Mutating a minibinder against a two-component response regulator

The target is a two-component response regulator from Hyphomicrobiales bacteria, and the sequence used may cover only part of the protein.

Target sequence: MIVIVDNRELVTDGYQSLFAREGVSAAGFSAEEFQDWISTAPEADLSAVEGFLLGDFDERASSTRTIRSRSKAPMIALSESRNLDNTLDLFAAGIDDVVAKPVHVKEILARVGAIRRRESSEAAKTVTGEIAIYQDGRDAEVAGKPLALPRRERRILEYLVANKGRRVSKQQLFSAIYGIFDENVEENVIESHISKLRKKLKMRLGYDPVSSKRYLGYGIGVE

Starting binder, 64 residues: MSPLERQFYDSLAEFRRAARDPGADPRETLRIFRRTFALFERLLSDDLIDMDEGDSMLLEVIHA

Predicted structure:
Amino acid sequence: MIVIVDNRELVTDGYQSLFAREGVSAAGFSAEEFQDWISTAPEADLSAVEGFLLGDFDERASSTRTIRSRSKAPMIALSESRNLDNTLDLFAAGIDDVVAKPVHVKEILARVGAIRRRESSEAAKTVTGEIAIYQDGRDAEVAGKPLALPRRERRILEYLVANKGRRVSKQQLFSAIYGIFDENVEENVIESHISKLRKKLKMRLGYDPVSSKRYLGYGIGVE
Amino acid sequence: MSPLERQFYDSLAEFRRAARDPGADPRETLRIFRRTFALFERLLSDDLIDMDEGDSMLLEVIHA
Repeated sequence: MIVIVDNRELVTDGYQSLFAREGVSAAGFSAEEFQDWISTAPEADLSAVEGFLLGDFDERASSTRTIRSRSKAPMIALSESRNLDNTLDLFAAGIDDVVAKPVHVKEILARVGAIRRRESSEAAKTVTGEIAIYQDGRDAEVAGKPLALPRRERRILEYLVANKGRRVSKQQLFSAIYGIFDENVEENVIESHISKLRKKLKMRLGYDPVSSKRYLGYGIGVE
Repeated sequence: MSPLERQFYDSLAEFRRAARDPGADPRETLRIFRRTFALFERLLSDDLIDMDEGDSMLLEVIHA
């Protein structure tokens, strides 16, 4: 969810409508509504906020400090002014970015995503051996370097690492990656993706980290 | 230009005038925006407008 703060209902309603086109829910607040909400909002509601968009209202630097005391979500300020002092005050208060109006909702989402990726680089990863999986959608790191993978191979690697120390069957992998309502895809297609993944991992690591046993399935970090 | 396209651009022009008028009723301006957005949705459904271009035109007026 994106939280939008602007004293003009046209701005908050307008951005809500445009974000909805992108499949993103948004909540609009006037400055007064926002002050009341941010001071009393349950932690569960704050954790659902993916970003704050600060539009036109007084004391944005104060609001920025208040938000930062309760949330780690990205904060982007919209600027109509070329006033350097106001921009510096916002950065000093902890704003993540200041963007000139008008700004497309796709650009806002891209900036929010980029900030979130930077902030979670060290905090939200699962590691097994020399393989690190990140929760923010970043490429897996193998032997300390990013390894770009096709979507199906990446999902297989993520699933095996999430189940580290256990074997998973070909059927479990297929159900997790394709689901029961996906195309008429045969289970044997998963074997082709696994084979390609194992080859790329072996090239990077010098050994094949994926163990397979007939009738028992596949695993990482298993005997 | 199709009748739907003309309806949209006429509504967009009305929206632009209302948004730039300091004396305009904010509720009326919002109503005109919602009508203009509904016409935009119909143009998108018929592939008569680019989504990113239409979003940009509306955002320009929203921030006016």

The site centres on a target helix running from E9 to E22, together with R8 and a nearby stretch from K101 to K106. It mixes hydrophobic side chains, such as L10, V11 and L18, with charged ones, such as D13 and R21. The binder meets it mainly with its second and third helices. All structures and outcomes here are computed, not measured. Mutations are always in the binder, and each variant is built on and compared with the current lead, initially the starting design.

Does the pair L58F and I62V damage binding to the target?

Prediction: It does; modelled binding suffers badly. In the third helix, binder L58 only grazes target L18, while I62 rests against target L10, V11 and G14 and makes a backbone hydrogen bond to R8. The variant cannot be placed reliably. Valine may underfill that patch, or phenylalanine may crowd its neighbours.

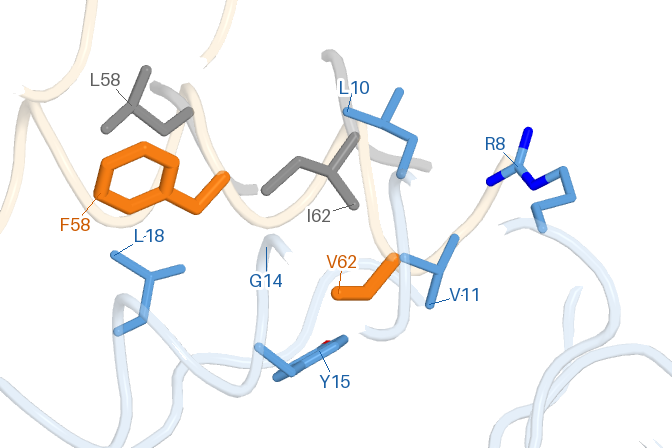
L58F and I62V overlaid on the lead's pose, with old side chains gray, new ones orange and target residues, including L10, V11 and L18, blue. The close-ups each come from a single predicted structure, whose polar contacts are dashed; the text follows the consensus of the predictions, so the two can differ.

How would you characterise the impact of R34N with L59Y on the bound state?

Prediction: The computed bound state is severely destabilised, with no dependable pose. Binder R34 forms a salt bridge with target D13, which neutral asparagine cannot reproduce. Binder L59 nestles among target Y15, L18 and H104, where tyrosine may be too bulky. Either mutation could be responsible.

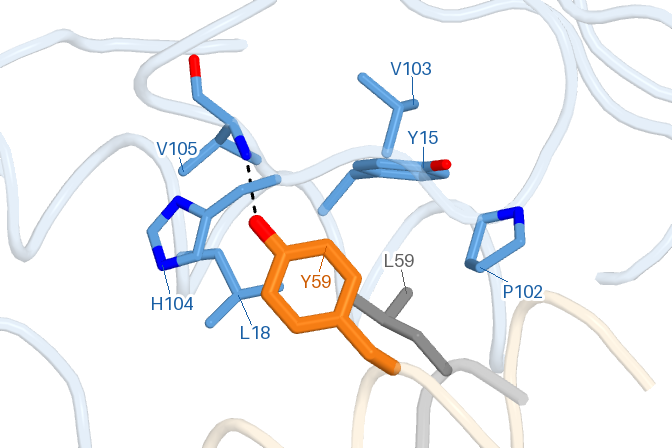
L59Y beside target Y15, L18 and H104.

Does L59F alone compromise binding?

Prediction: Yes, predicted binding is heavily compromised, and no clear pose emerges. Phenylalanine is hydrophobic like leucine, so the likely problem is shape: the space by target Y15, L18 and H104 seems to suit a branched side chain better than a rigid ring.

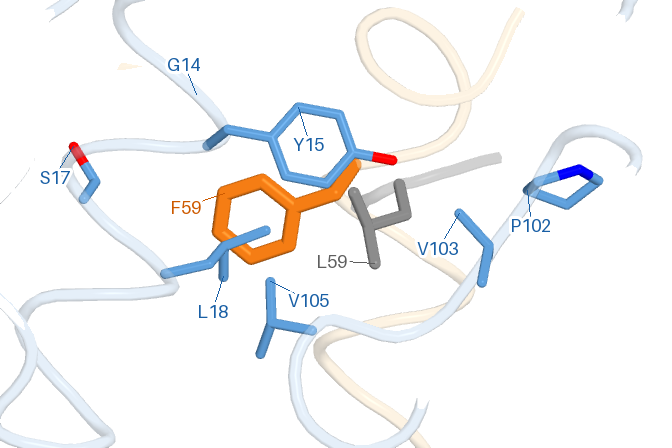
L59F overlaid on the lead's pose, near target Y15, L18 and V105.

Should you expect F33Y with E41D to boost binding?

Prediction: No, expect a steep decline. In the second helix, binder F33 lies over target L10, G14 and S17, and binder E41 forms a salt bridge with target R21. Tyrosine adds a hydroxyl, while aspartate keeps the charge but shortens its reach. Without a trustworthy pose, neither effect can be traced.

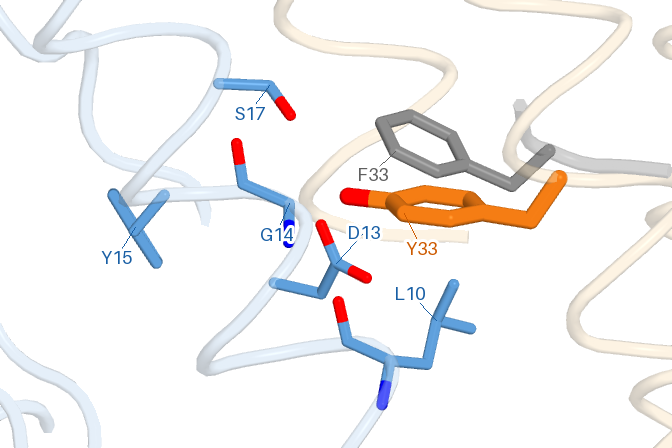
F33Y overlaid on the lead's pose, near target L10, G14 and S17.

Is the E41P variant a stronger binder?

Prediction: No, it is modelled as a far weaker binder, with no settled position on the target. Proline removes the charge that pairs with target R21 and probably also distorts the binder's second helix, so this result does not isolate the value of the salt bridge.

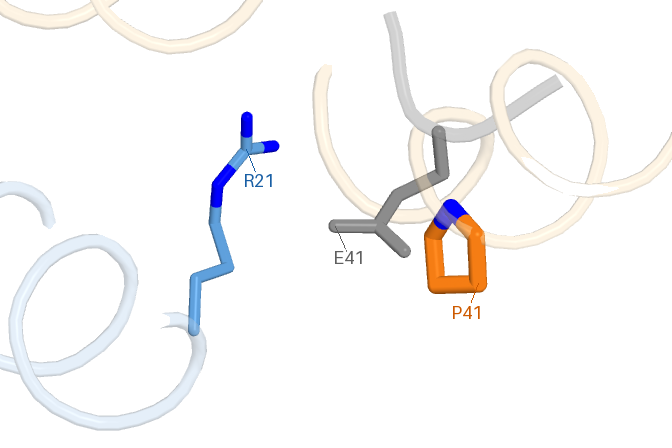
E41P beside target R21.

Is binding to the target enhanced by L30H?

Prediction: No, computed binding is greatly diminished, and the pose becomes uncertain. Binder L30, in the second helix, leans on target E9, L10 and D13. A more polar histidine may be a poorer partner for L10 and the carbon portions of the two acidic side chains.

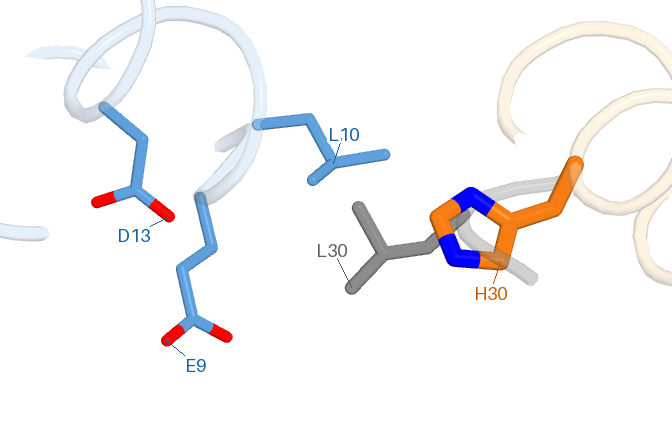
L30H beside target E9, L10 and D13.

Does F33Y by itself damage binding?

Prediction: It does; predicted binding drops sharply even with binder E41 intact, and no reliable pose remains. Target G14 has no side chain, which lets a ring lie close to the helix between L10 and S17. Such a snug fit may leave no room for a hydroxyl. The starting design remains the current lead.

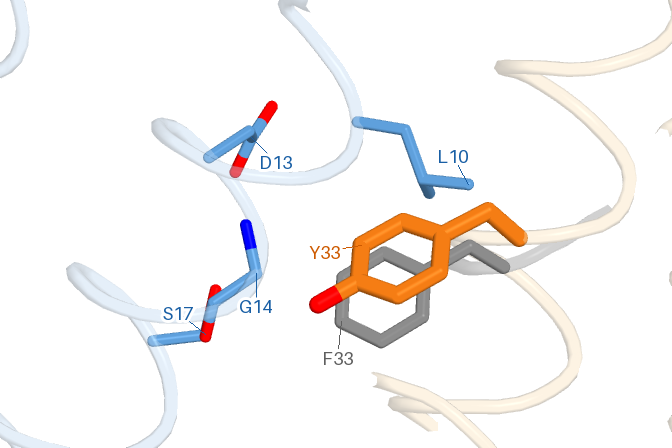
F33Y overlaid on the lead's pose, with target L10, D13, G14 and S17.

What do R27Q and F40Y together do to the bound state?

Prediction: The modelled bound state is greatly stabilised, and this variant becomes the current lead. Both positions lie in the second helix, and neither original residue makes a lasting target contact. Binder Q27 now hydrogen-bonds to target E9, whose carboxylate suits an amide donor, while Y40 still has no consistent partner. The new bond is a plausible cause, but an indirect contribution from Y40 cannot be excluded.

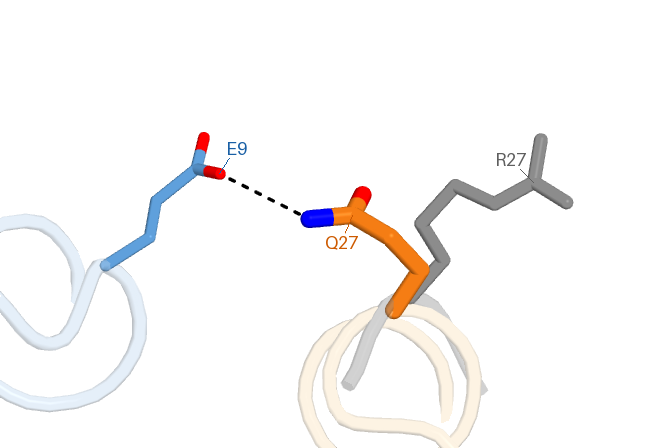
R27Q beside target E9.

Do F37L and A64S compromise binding?

Prediction: Yes, binding is expected to be severely compromised. Binder F37, in the second helix, spreads across target S17, L18 and R21, which the smaller leucine only skims. At the binder's end, residue 64 brushes target R8 as either alanine or serine. Binder Y40 gains contact with target R21, while binder D55 loses target L18. Looser packing at position 37 seems the likeliest cause, though it is not tested alone.

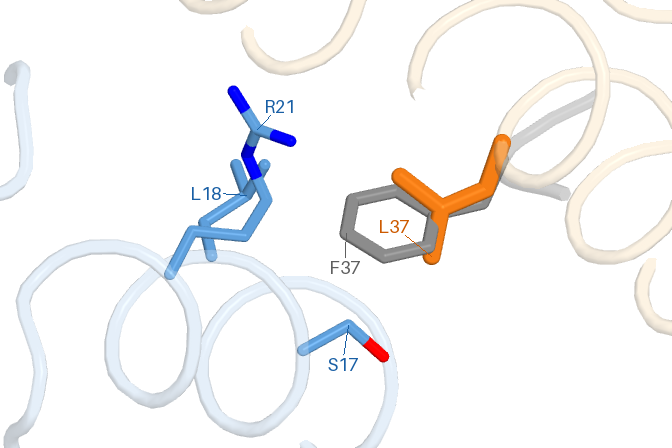
F37L beside target S17, L18 and R21.

Should you expect a boost from H63F with A64M?

Prediction: Yes, a boost is predicted, and both mutations join the current lead. Binder H63, in the third helix, hydrogen-bonds to target Y15 and touches K101 and P102. Phenylalanine gives up that bond, keeps all three neighbours and also reaches target V11 and L78, suggesting that this pocket rewards hydrophobic packing. Binder M64 has no persistent contact, and L59 loses its contact with target H104. The gain belongs to the pair.

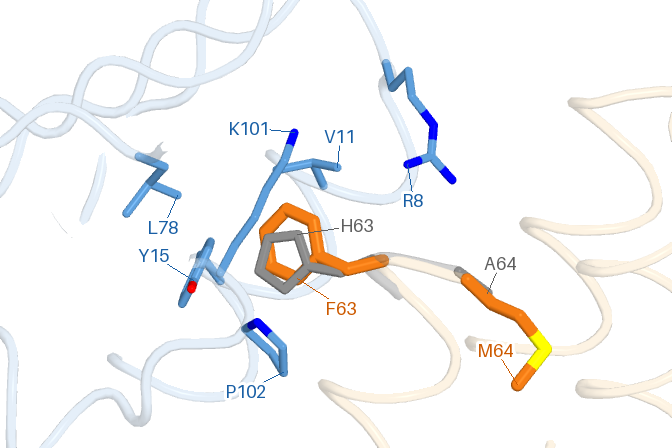
H63F and A64M with target R8, V11, Y15, L78, K101 and P102.

Is the D55Q variant a stronger binder?

Prediction: Yes, it is modelled as stronger and becomes the current lead. Binder D55, in the third helix, touches target L18 and H104 but holds a negative charge near target E22. Neutral glutamine keeps that packing, extends it to V105, and hydrogen-bonds to H104 and the V105 backbone. The new bonds and reduced repulsion probably explain the gain. It comes despite binder I62 losing target G14, and binder D52 nearing target E22 while trading a backbone hydrogen bond to H104 for packing.

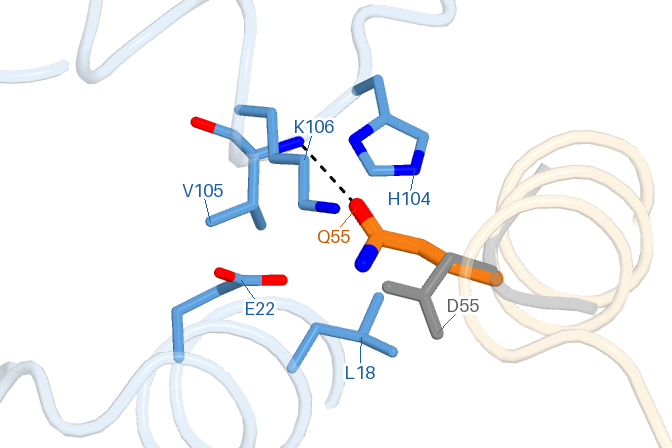
D55Q among target L18, E22, H104 and V105.

Is binding enhanced by F33L with D52G?

Prediction: No, computed binding is drastically diminished, with no credible pose. Leucine may cover target L10, G14 and S17 less well than the binder's F33 ring. Glycine removes the salt bridge from binder D52 to target K106 and may loosen the third helix. Their separate costs are unknown.

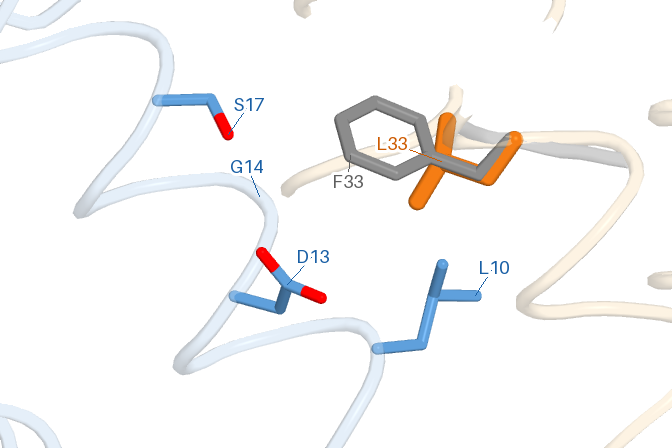
F33L overlaid on the lead's pose, near target L10, G14 and S17.

Does combining L30M and R34Q damage binding?

Prediction: It does; predicted binding suffers. Methionine preserves leucine's contacts with target E9, L10 and D13, but binder Q34 loses the salt bridge to D13 and finds no replacement. That points to the missing charge, without proving it. Binder I62 regains target G14, which is evidently not enough to compensate.

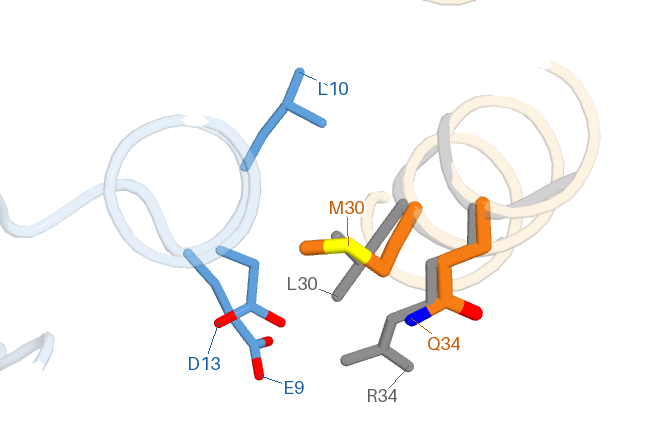
L30M and R34Q beside target E9, L10 and D13.

How would you characterise the effect of F33P with L59F on the bound state?

Prediction: The modelled bound state is strongly destabilised, and its geometry is unresolved. Proline removes the ring over target G14 and may kink the binder's second helix. L59F, already harmful alone in the starting design, replaces the leucine against target Y15 and L18.

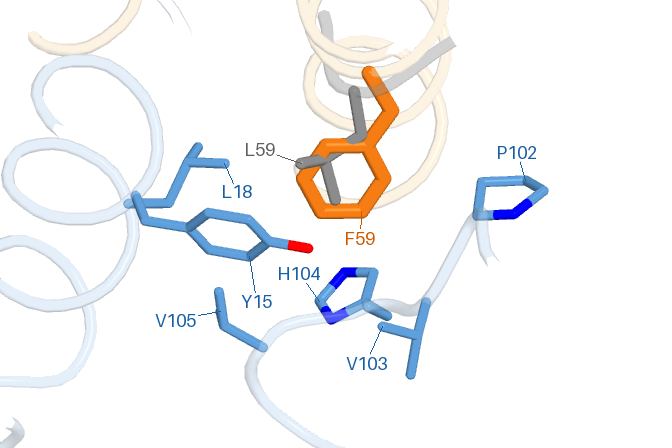
L59F beside target Y15, L18 and H104.

Do M51E and F63M compromise binding?

Prediction: No, predicted binding is about the same, and the current lead stays. Binder M51, in the third helix, hardly reaches target R21 and E22; glutamate forms a salt bridge with the first but sits near the like charge of the second. Binder M63 keeps the phenylalanine's contacts except target L78. Binder I62 also regains target G14, and M64 makes a backbone hydrogen bond to target R8. Gains and losses may cancel.

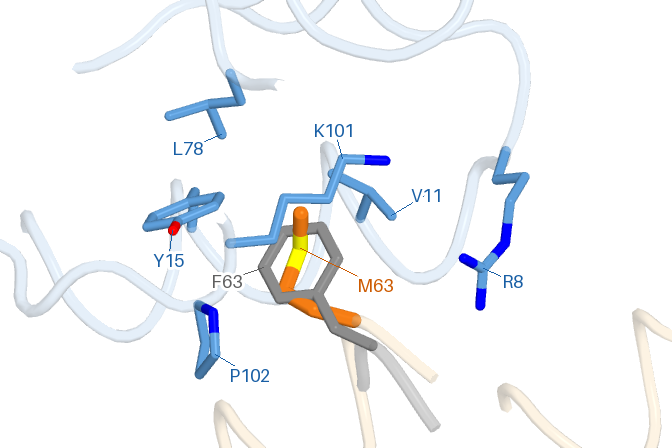
F63M among target V11, Y15, L78, K101 and P102.

Should you expect L30H with D52S to boost binding?

Prediction: No, expect a decline. Here binder H30 keeps leucine's neighbours and hydrogen-bonds to target D13, which binder F33 now touches too, but the bond from binder Q27 to target E9 disappears. Binder S52 hydrogen-bonds to target H104 and removes a negative charge near E22, yet forfeits packing and the K106 salt bridge. The new interactions appear to be worth less than those lost.

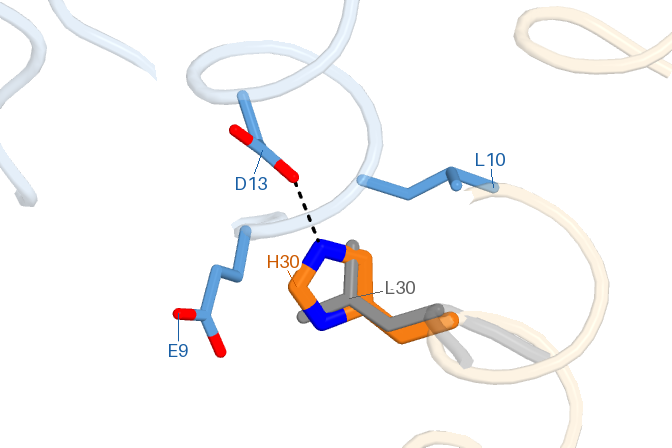
L30H with target E9, L10 and D13.

The best design overall carries R27Q, F40Y, D55Q, H63F and A64M. It is predicted to bind far better than the start, with a confidently modelled interface.

Final binder: MSPLERQFYDSLAEFRRAARDPGADPQETLRIFRRTFALYERLLSDDLIDMDEGQSMLLEVIFM

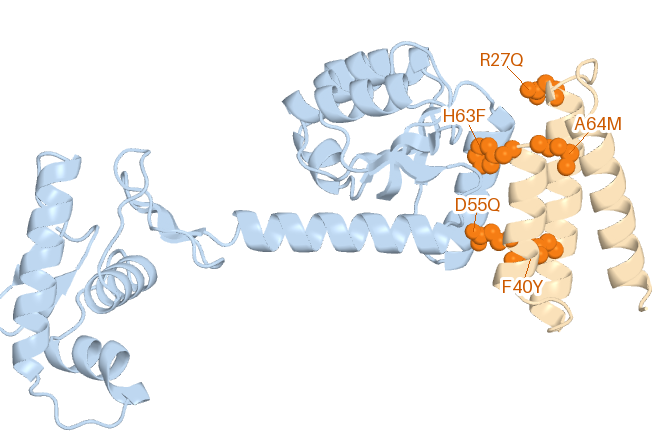
The final complex, with the target pale blue, the binder pale orange and side chains that differ from the start as orange spheres.

For this target, the predictions favor a closely fitted hydrophobic centre. Binder F33 lies over target G14, F37 spans S17, L18 and R21, and L59 meets Y15 and L18, while binder F15, L30 and I62 gather around target L10. At binder position 63, phenylalanine suits the pocket by target V11, Y15 and L78, and methionine appears tolerable, at least alongside M51E.

Around that centre, they favor complementary polar groups: binder R34 opposite target D13, E41 opposite R21 and D52 opposite K106. Glutamine is preferred to aspartate at binder position 55, where it bonds to target H104 and V105 without repelling E22. Binder Q27 supplies a bond to target E9, though its benefit is seen only together with F40Y.

The predictions argue against aromatic rings at binder position 59, tyrosine at 33, histidine at 30 and proline within the second helix. Smaller side chains at 33, 37 or 62 and the removal of existing salt bridges also look risky, although that evidence comes mostly from paired mutations.